# Side-chain replacements in a nanobody against a SpoIIAA-like protein

A phenylalanine on a helix, flanked by aliphatic and acidic side chains, distinguished the modelled binding site on the target, a SpoIIAA-like protein from Comamonadaceae. All structures and binding effects described here came from computation, not experiment.

Target sequence: MGFQVDINRFVDYMEVVVSGPSDIKSFVDLVHDIEEDSLSWADRKVLVDLRHVAGQLDATEQVFLGELVAQQLPHLEKVASVVPAEQITRNSEAAARTHGMQLRVFVSHDEAVSWLREGAAA

Starting nanobody: QVQLVESGGGLVQAGGSLRLSCAASGSISGTRARGWYRQAPGKQRELVAAISGGGIILYADSVKGRFTLSRDNAKNTVYLQMNSLKPEDTAVYYCNVLGRRDYWGQGTQVTVSS

Predicted structure:
Amino acid sequence: MGFQVDINRFVDYMEVVVSGPSDIKSFVDLVHDIEEDSLSWADRKVLVDLRHVAGQLDATEQVFLGELVAQQLPHLEKVASVVPAEQITRNSEAAARTHGMQLRVFVSHDEAVSWLREGAAA
Amino acid sequence: QVQLVESGGGLVQAGGSLRLSCAASGSISGTRARGWYRQAPGKQRELVAAISGGGIILYADSVKGRFTLSRDNAKNTVYLQMNSLKPEDTAVYYCNVLGRRDYWGQGTQVTVSS
């Protein structure tokens, strides 16, 4: 069991497209895979497309995941997640920010990409 | 290299208690998430409990209220206190640094007799 993952390289960000059933174990494995793979990526901006993931983590799992991302991926500048509109929450985003990670969750792929590109103004 | 040493398993009657320990040595960040998994014969390995570096704890629904995960950072050790044990808790229990797919110890057998 686990996610199917496609990785696409763009000029200024990496895209990770994910499908399969949602559970916390699969997300933990995904964070580890990104941790290992992203050490060789030229860009530190990542979009994780979760629109094809079936199901949703509960609130406590989302907080756990946000902390995990912040602790295991501190070398990434920004992480954007894209989820179906009915699944949007702020738990993982808030947890990651508490630990110093720029993680944001979107329902629009275009808005996520725009946000990843905004870091040049800061 | 990270080394994980599990201990504390054994045979116990239903309703009893056991405490599992997982000591880590080597170069592991104290902020890495730690957890316990279990695998019963013929079943997939499942997450039992995990603690994040920031102290958020997850439990599988089947063990909530009966199992307690704790961490002693000075000893680089996590503990799983298992109370009110049931025969369905019988499994090999593994600790892991979460996300490290290739670091599974030998596990510790927990057998709960009726």

Residues were numbered sequentially along each chain, without an antibody scheme. The phenylalanine, target F64, was initially surrounded by binder A50, S52, I56 and L58 of CDR2 and L98 of CDR3. Binder R32 formed a salt bridge with target E35, and binder R101 with target D29 and D33. A script chose the replacements, and each mutant was compared with its parent, the best design up to that point.

## 1. D102N

With D102N in place, the nanobody was predicted to bind far worse. In the parent, this CDR3 aspartate had no stable contact with the target, yet its neutral amide counterpart left the binder without a reliable pose. The contacts did not explain the loss, and D102 was retained.

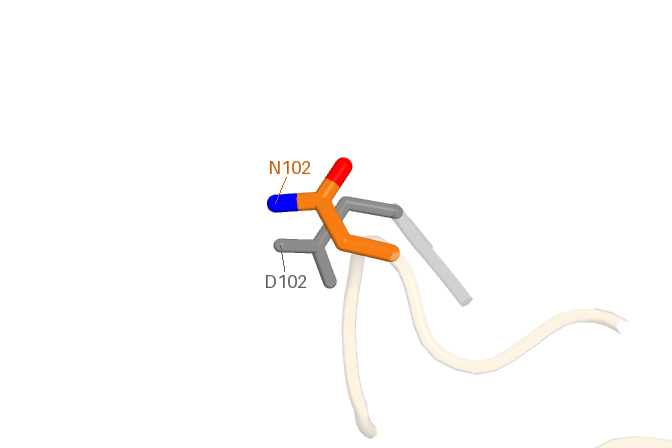
D102N laid onto the parent's pose, with the old side chain gray and the new orange; target residues, blue elsewhere, were too distant to draw. These views use one predicted model apiece and draw its polar contacts as dashes; some don't hold up in repeat predictions, and the text doesn't count them.

## 2. S52T, L98A and R100W

The computed binding outlook for S52T, L98A and R100W was positive, and this mutant became the parent. Binder S52 had lain against target F64 and hydrogen-bonded to E67; threonine, with its extra methyl group, met F64 and L68 and bonded to Q71. In CDR3, A98 rested on target H32, whereas leucine had touched V28 and F64. Binder W100 only grazed target K25 and D29, as arginine had grazed H32.

The pose also moved. Binder R32 left target E35 and Q72 for a salt bridge with E36, framework L47 reached target I24, and the backbone bond to target Q71 passed from binder G53 to G54. No single replacement could be credited.

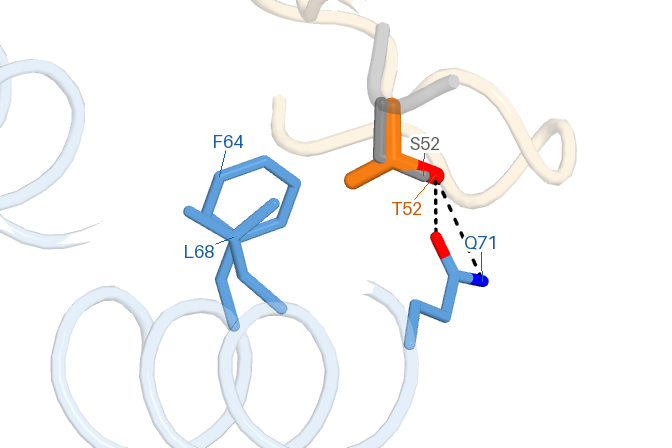
S52T with target F64, L68 and Q71, the old binder laid onto the new pose.

## 3. G54H, L58F and G99Y

For G54H, L58F and G99Y, modelling indicated severely impaired binding. The binder glycines had made backbone hydrogen bonds to target Q71 and D29, respectively, while L58 had nestled among target I24, T60, E61 and F64. The mutant could not be placed confidently, perhaps because of the added bulk, and was discarded.

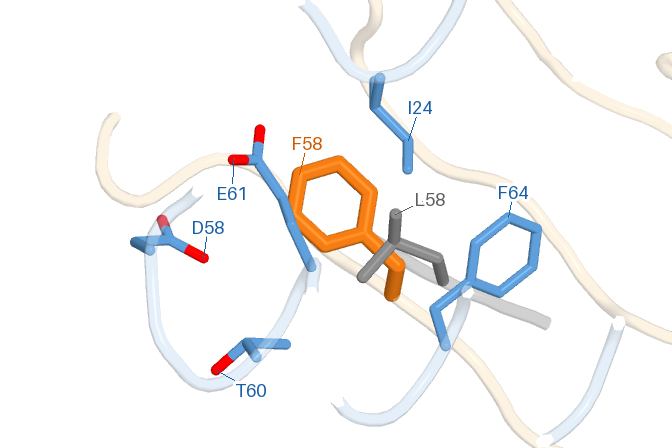
L58F with target I24, D58, T60, E61 and F64.

## 4. T31A, T52A and I56F

Given T31A, T52A and I56F, the mutant was expected to fall short of the parent in binding. Binder residue 31, in CDR1, lost its backbone bond to target Q72. A52 kept target F64 but lost L68 and the bond to Q71, which also parted from binder G54. F56 added a contact with target V63, apparently too little to offset the missing hydrogen bonds. The parent stood.

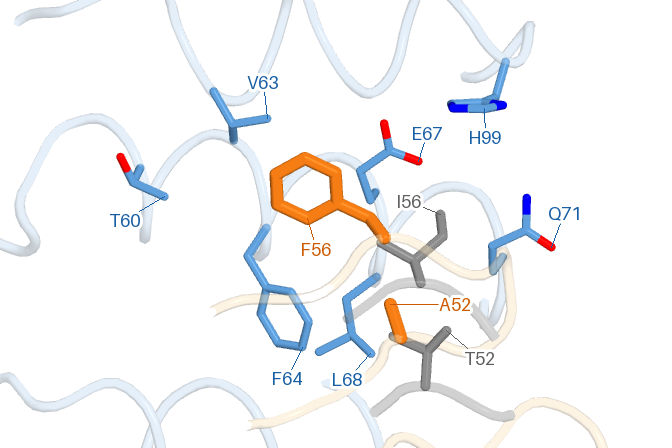
I56F and T52A with target F64, V63, E67, L68 and Q71.

## 5. A50Q

With A50Q, the modelled binder plausibly held the target about as well as before. Alanine and glutamine at this CDR2 position both lay against target F64, suggesting room for a longer polar side chain but no reward for it. A50 was kept.

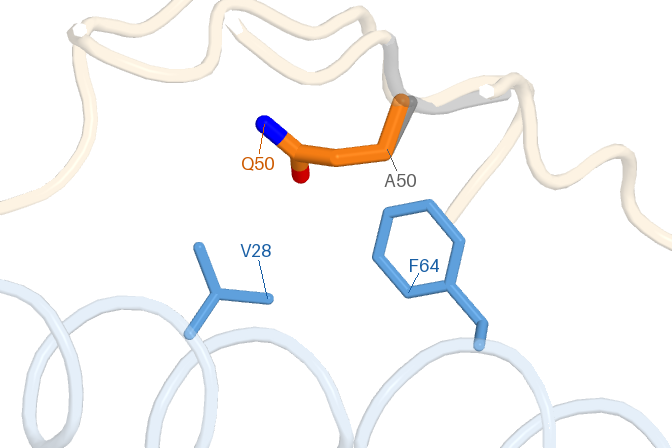
A50Q with target V28 and F64.

## 6. G53L

The predicted outlook for G53L was strongly negative. This CDR2 glycine had only brushed target Q71, but the leucine mutant had no credible pose and was dropped. The loop may have needed glycine's backbone freedom, or lacked space for a branched side chain.

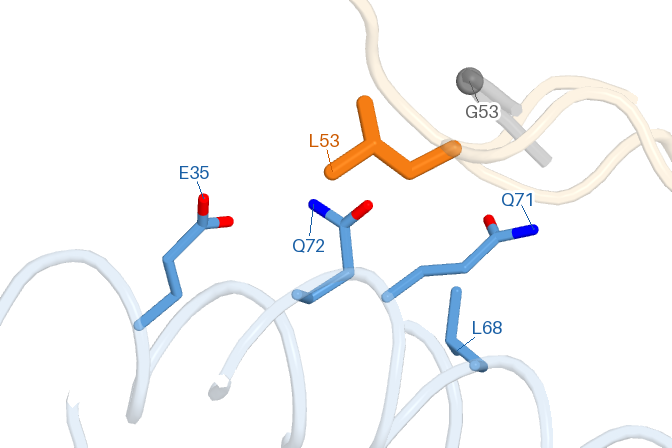
G53L laid onto the parent's pose, with target E35, L68, Q71 and Q72.

## 7. L58Y

The model returned essentially unaltered binding for L58Y. Tyrosine preserved leucine's contacts with target T60, E61 and F64 but gave up I24. Elsewhere, binder D61 gained a hydrogen bond to target T60, and binder V97 and W100 gained backbone bonds to target K25. Gains and losses may have cancelled, and leucine stayed.

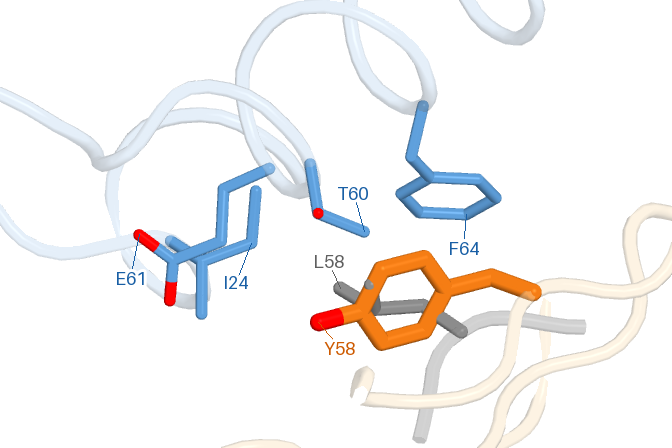
L58Y with target I24, T60, E61 and F64.

## 8. I56V

Given I56V, the mutant was expected to roughly equal the parent. Shorter by one carbon, valine still touched target E67 but no longer reached F64, suggesting that this particular contact with the ring was dispensable. The replacement was not carried forward.

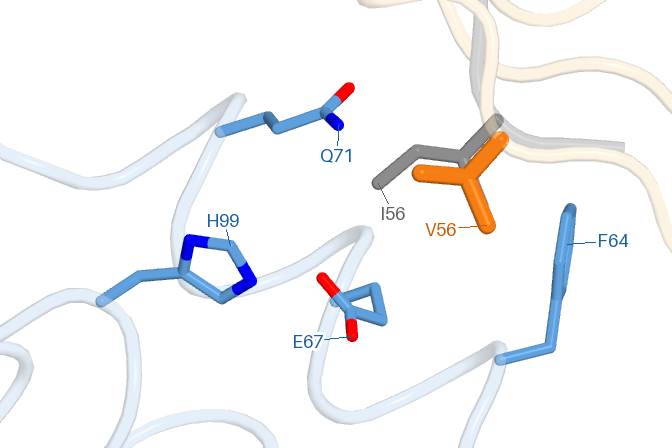
I56V with target F64, E67, Q71 and H99.

## 9. R32K, A33R and R101S

With R32K, A33R and R101S in place, predicted binding was much worse. In the parent, binder R32 and R101 had formed salt bridges with target E36 and D33, and binder A33 a backbone bond with target H32. The mutant lacked a dependable pose and was rejected. Disturbing CDR1 beside that histidine was one possible cause, although the replacements were not separated.

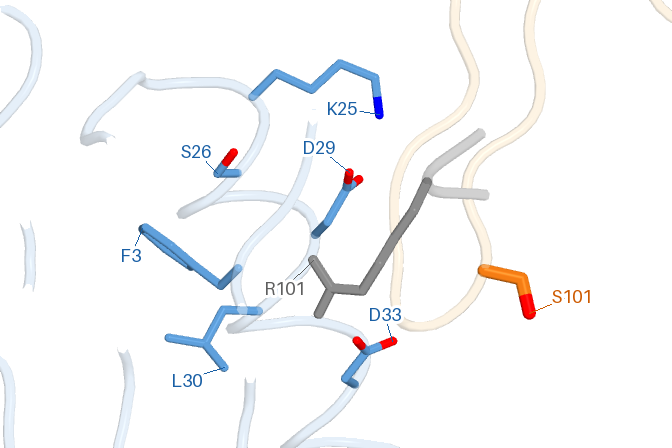
R101S laid onto the parent's pose, near target K25, S26, D29 and D33.

## 10. R32F, G54P and R101M

The computed outlook for R32F, G54P and R101M was sharply unfavourable. Two arginines that had paired with target E36 and D33 became hydrophobic, while proline constrained the CDR2 backbone where it had bonded to target Q71. Any of these changes might have explained the absence of a convincing pose, and none was kept.

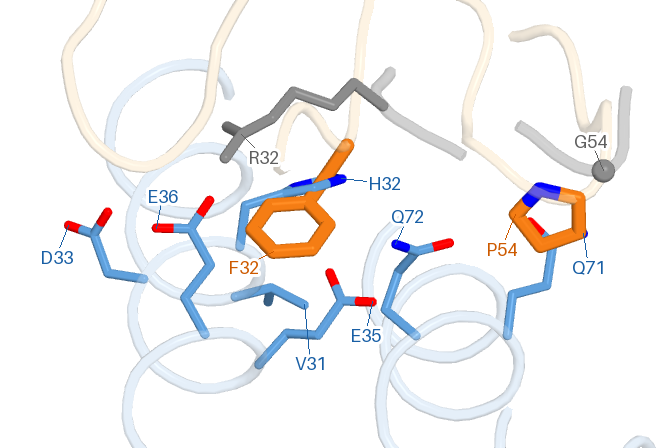
R32F and G54P laid onto the parent's pose, near target H32, E36, Q71 and Q72.

## 11. G54S, I56N and L58W

Modelling of G54S, I56N and L58W gave greatly impaired binding. Serine altered the binder position bonded to target Q71, while two aliphatic residues covering target F64 gave way to a polar amide and a bulky indole. Together these may have spoiled the fit around the ring, but no trustworthy pose was available to show it. The parent remained.

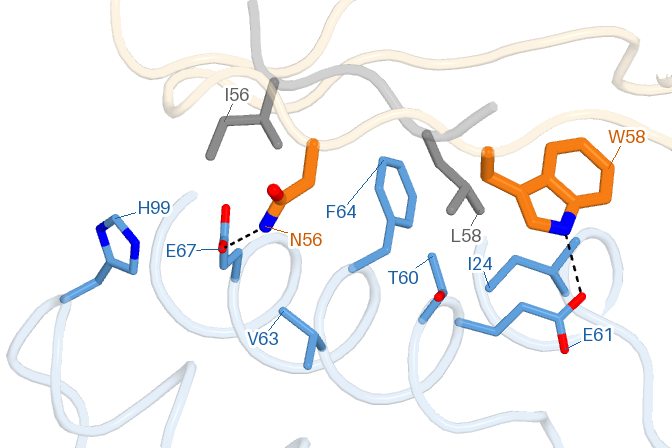
L58W and I56N with target I24, T60, E61, F64 and E67.

## 12. T31V, R32A and T52V

Given T31V, R32A and T52V, binding was expected to fall far below the parent's. Binder T31 had made a backbone bond to target Q72. Alanine removed the charge that paired with target E36, and V52 kept threonine's shape without the hydroxyl suited to target Q71. Lost polar contacts plausibly contributed, though the mutant's placement was uncertain, and it was set aside.

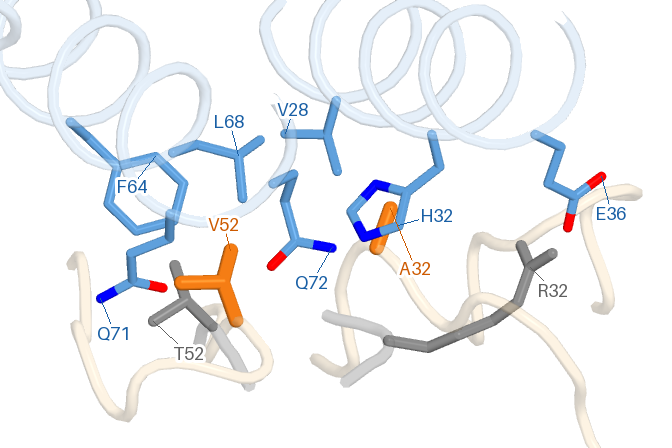
T52V and R32A laid onto the parent's pose, near target H32, E36, F64, L68 and Q71.

## 13. I57M

With I57M, the nanobody was predicted to bind much as its parent did. Both side chains merely skimmed target F64, consistent with a peripheral role for this CDR2 position. Isoleucine was retained.

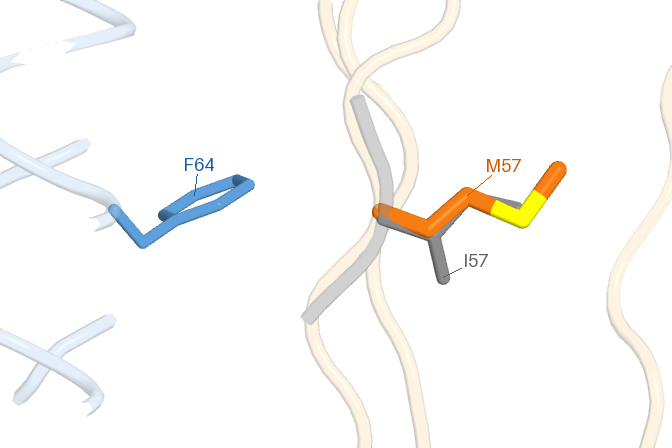
I57M with target F64.

## 14. G54T

The modelled outlook for G54T was approximately neutral. Glycine had made a backbone bond to target Q71; threonine both hydrogen-bonded to that glutamine and leaned against it, and binder T52 also gained packing there. Position 54 could thus accept a small polar side chain, but the added contacts brought no evident benefit and glycine stayed.

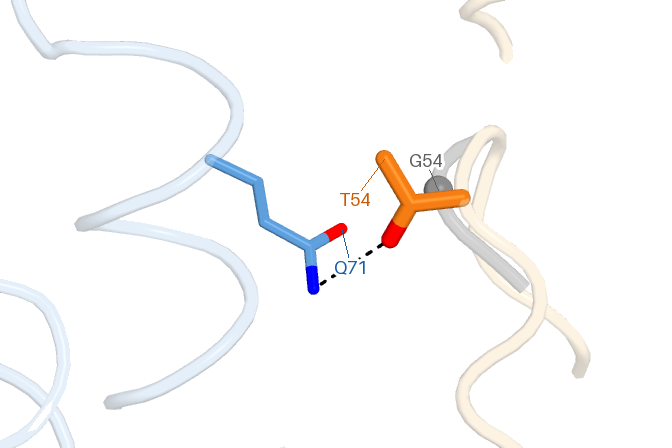
G54T with target Q71.

## 15. L58F, W100F and R101W

For L58F, W100F and R101W, the model reported much weaker binding. An aromatic ring replaced the leucine beside target F64, another replaced the lightly engaged tryptophan, and an indole replaced the arginine paired with target D33. No firm pose emerged, and the mutant was discarded. Since tyrosine had been tolerated at binder position 58, aromatic character there was not a sufficient explanation.

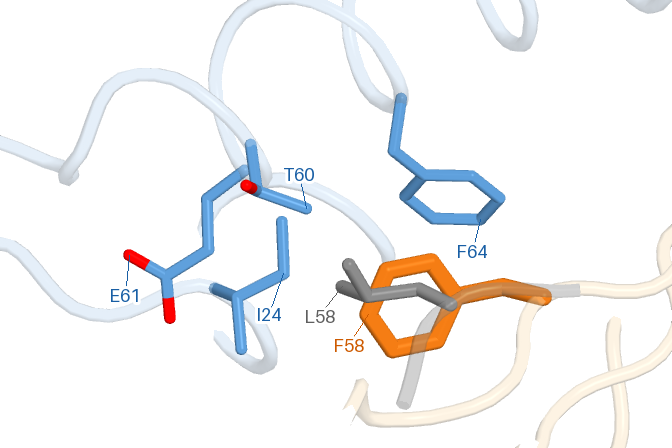
L58F with target I24, T60, E61 and F64.

## 16. G99L

Given G99L, the mutant was expected to trail the parent by a wide margin. This CDR3 glycine had approached the helix closely enough for a backbone bond to target D29. Leucine probably obstructed that approach or distorted the loop, as the binder could no longer be positioned reliably. G99 was kept.

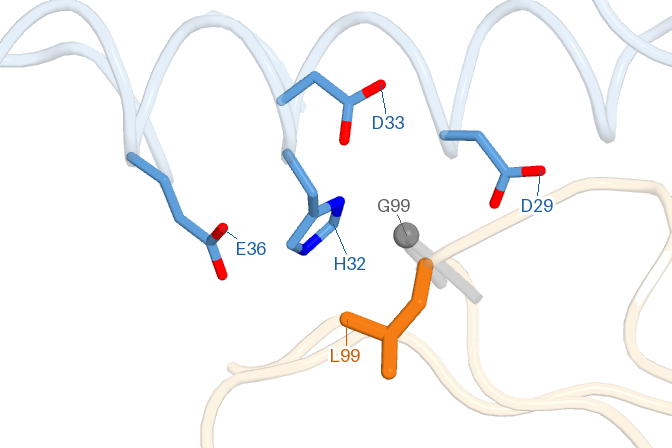
G99L laid onto the parent's pose, with target D29, H32, D33 and E36.

## 17. R101G

With R101G in place, the nanobody was predicted to bind better, and it became the parent. Arginine had lain against target D29 and formed a salt bridge with D33, whereas glycine made no lasting contact. Binder A33 gained packing against target H32, while binder A50 and L58 lost contact with target F64 and E61, respectively. These contacts did not readily explain the gain; a more flexible CDR3 may have settled with less strain.

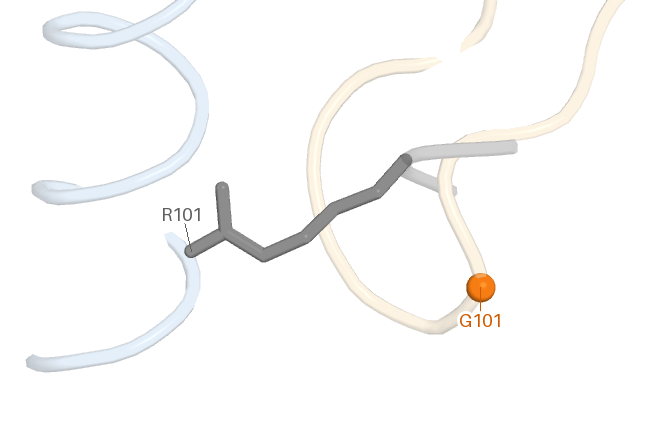
R101G, the old binder laid onto the new pose, with no target residue near enough to draw.

## 18. W100R

The computed outlook for W100R was favourable, and the mutant was adopted as the parent. Tryptophan had scarcely reached target D33 and E36. The restored arginine made a backbone bond to target D33 and a salt bridge with D37, its positive charge probably suiting this acidic stretch of helix better than an indole did.

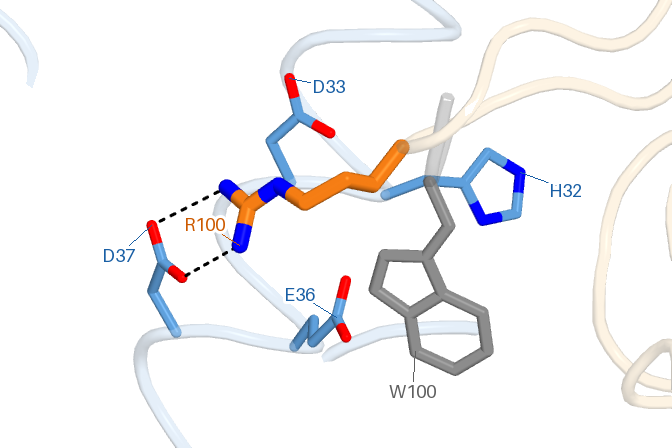
W100R with target H32, D33, E36 and D37.

## 19. T52S, G101R and D102N

The model's result for T52S, G101R and D102N was impaired binding. Serine kept target F64 and the bond to Q71 but, lacking the methyl group, lost L68. Binder R101 found no stable partner. N102 exchanged a salt bridge with target K25 for hydrogen bonds to K25 and D29, removing a like-charge approach to the latter. Binder R32 regained its salt bridge with target E36, while binder A98 left target H32. The losses apparently outweighed the gains, and the parent was retained.

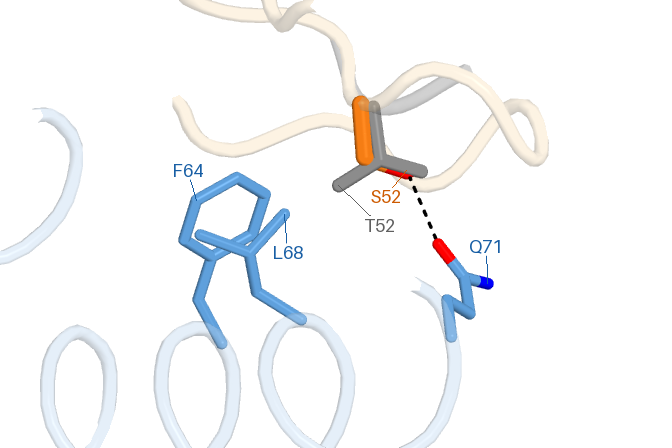
T52S with target F64, L68 and Q71.

## The resulting design and the preferences of the site

Mutant 18 was the best design overall, with a confidently modelled interface and far better predicted binding than the starting nanobody. Because position 100 had returned to arginine, it differed from the start only by S52T, L98A and R101G.

Final sequence: QVQLVESGGGLVQAGGSLRLSCAASGSISGTRARGWYRQAPGKQRELVAAITGGGIILYADSVKGRFTLSRDNAKNTVYLQMNSLKPEDTAVYYCNVAGRGDYWGQGTQVTVSS

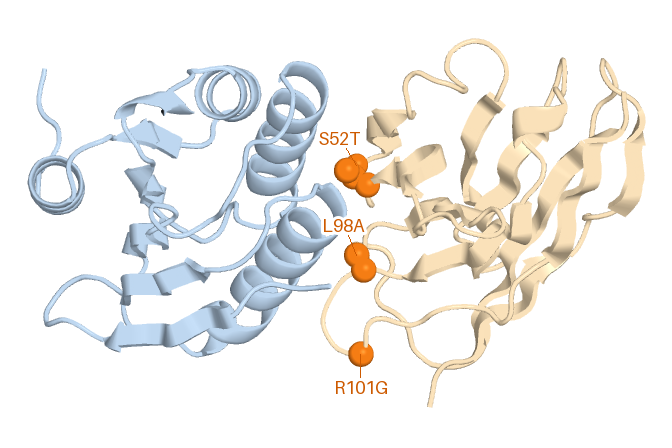
The final complex, with the target pale blue, the binder pale orange and side chains differing from the start as orange spheres.

Around target F64, the predictions favoured a largely hydrophobic CDR2 surface. Threonine appeared to suit binder position 52 because it could touch target F64 and L68 while bonding to Q71. Isoleucine or valine served at binder position 56, and leucine or tyrosine at 58. Beside target H32, the preferred design kept binder R32 and small alanines at 33 and 98, although none was tested alone. Framework Y37, L47 and W104 covered target I24 and K25.

Along the acidic helix, the predictions favoured a binder with glycine at 99, arginine at 100 reaching target D37, glycine at 101, and aspartate at 102 pairing with target K25. Backbone hydrogen bonds from binder positions 31, 33, 54, 99 and 100 suggested that close approach of the loops mattered throughout. The predictions argued against leucine in place of binder G53 or G99, against neutralising D102, and against combinations that added several bulky residues or stripped polar groups from CDR1 and position 52.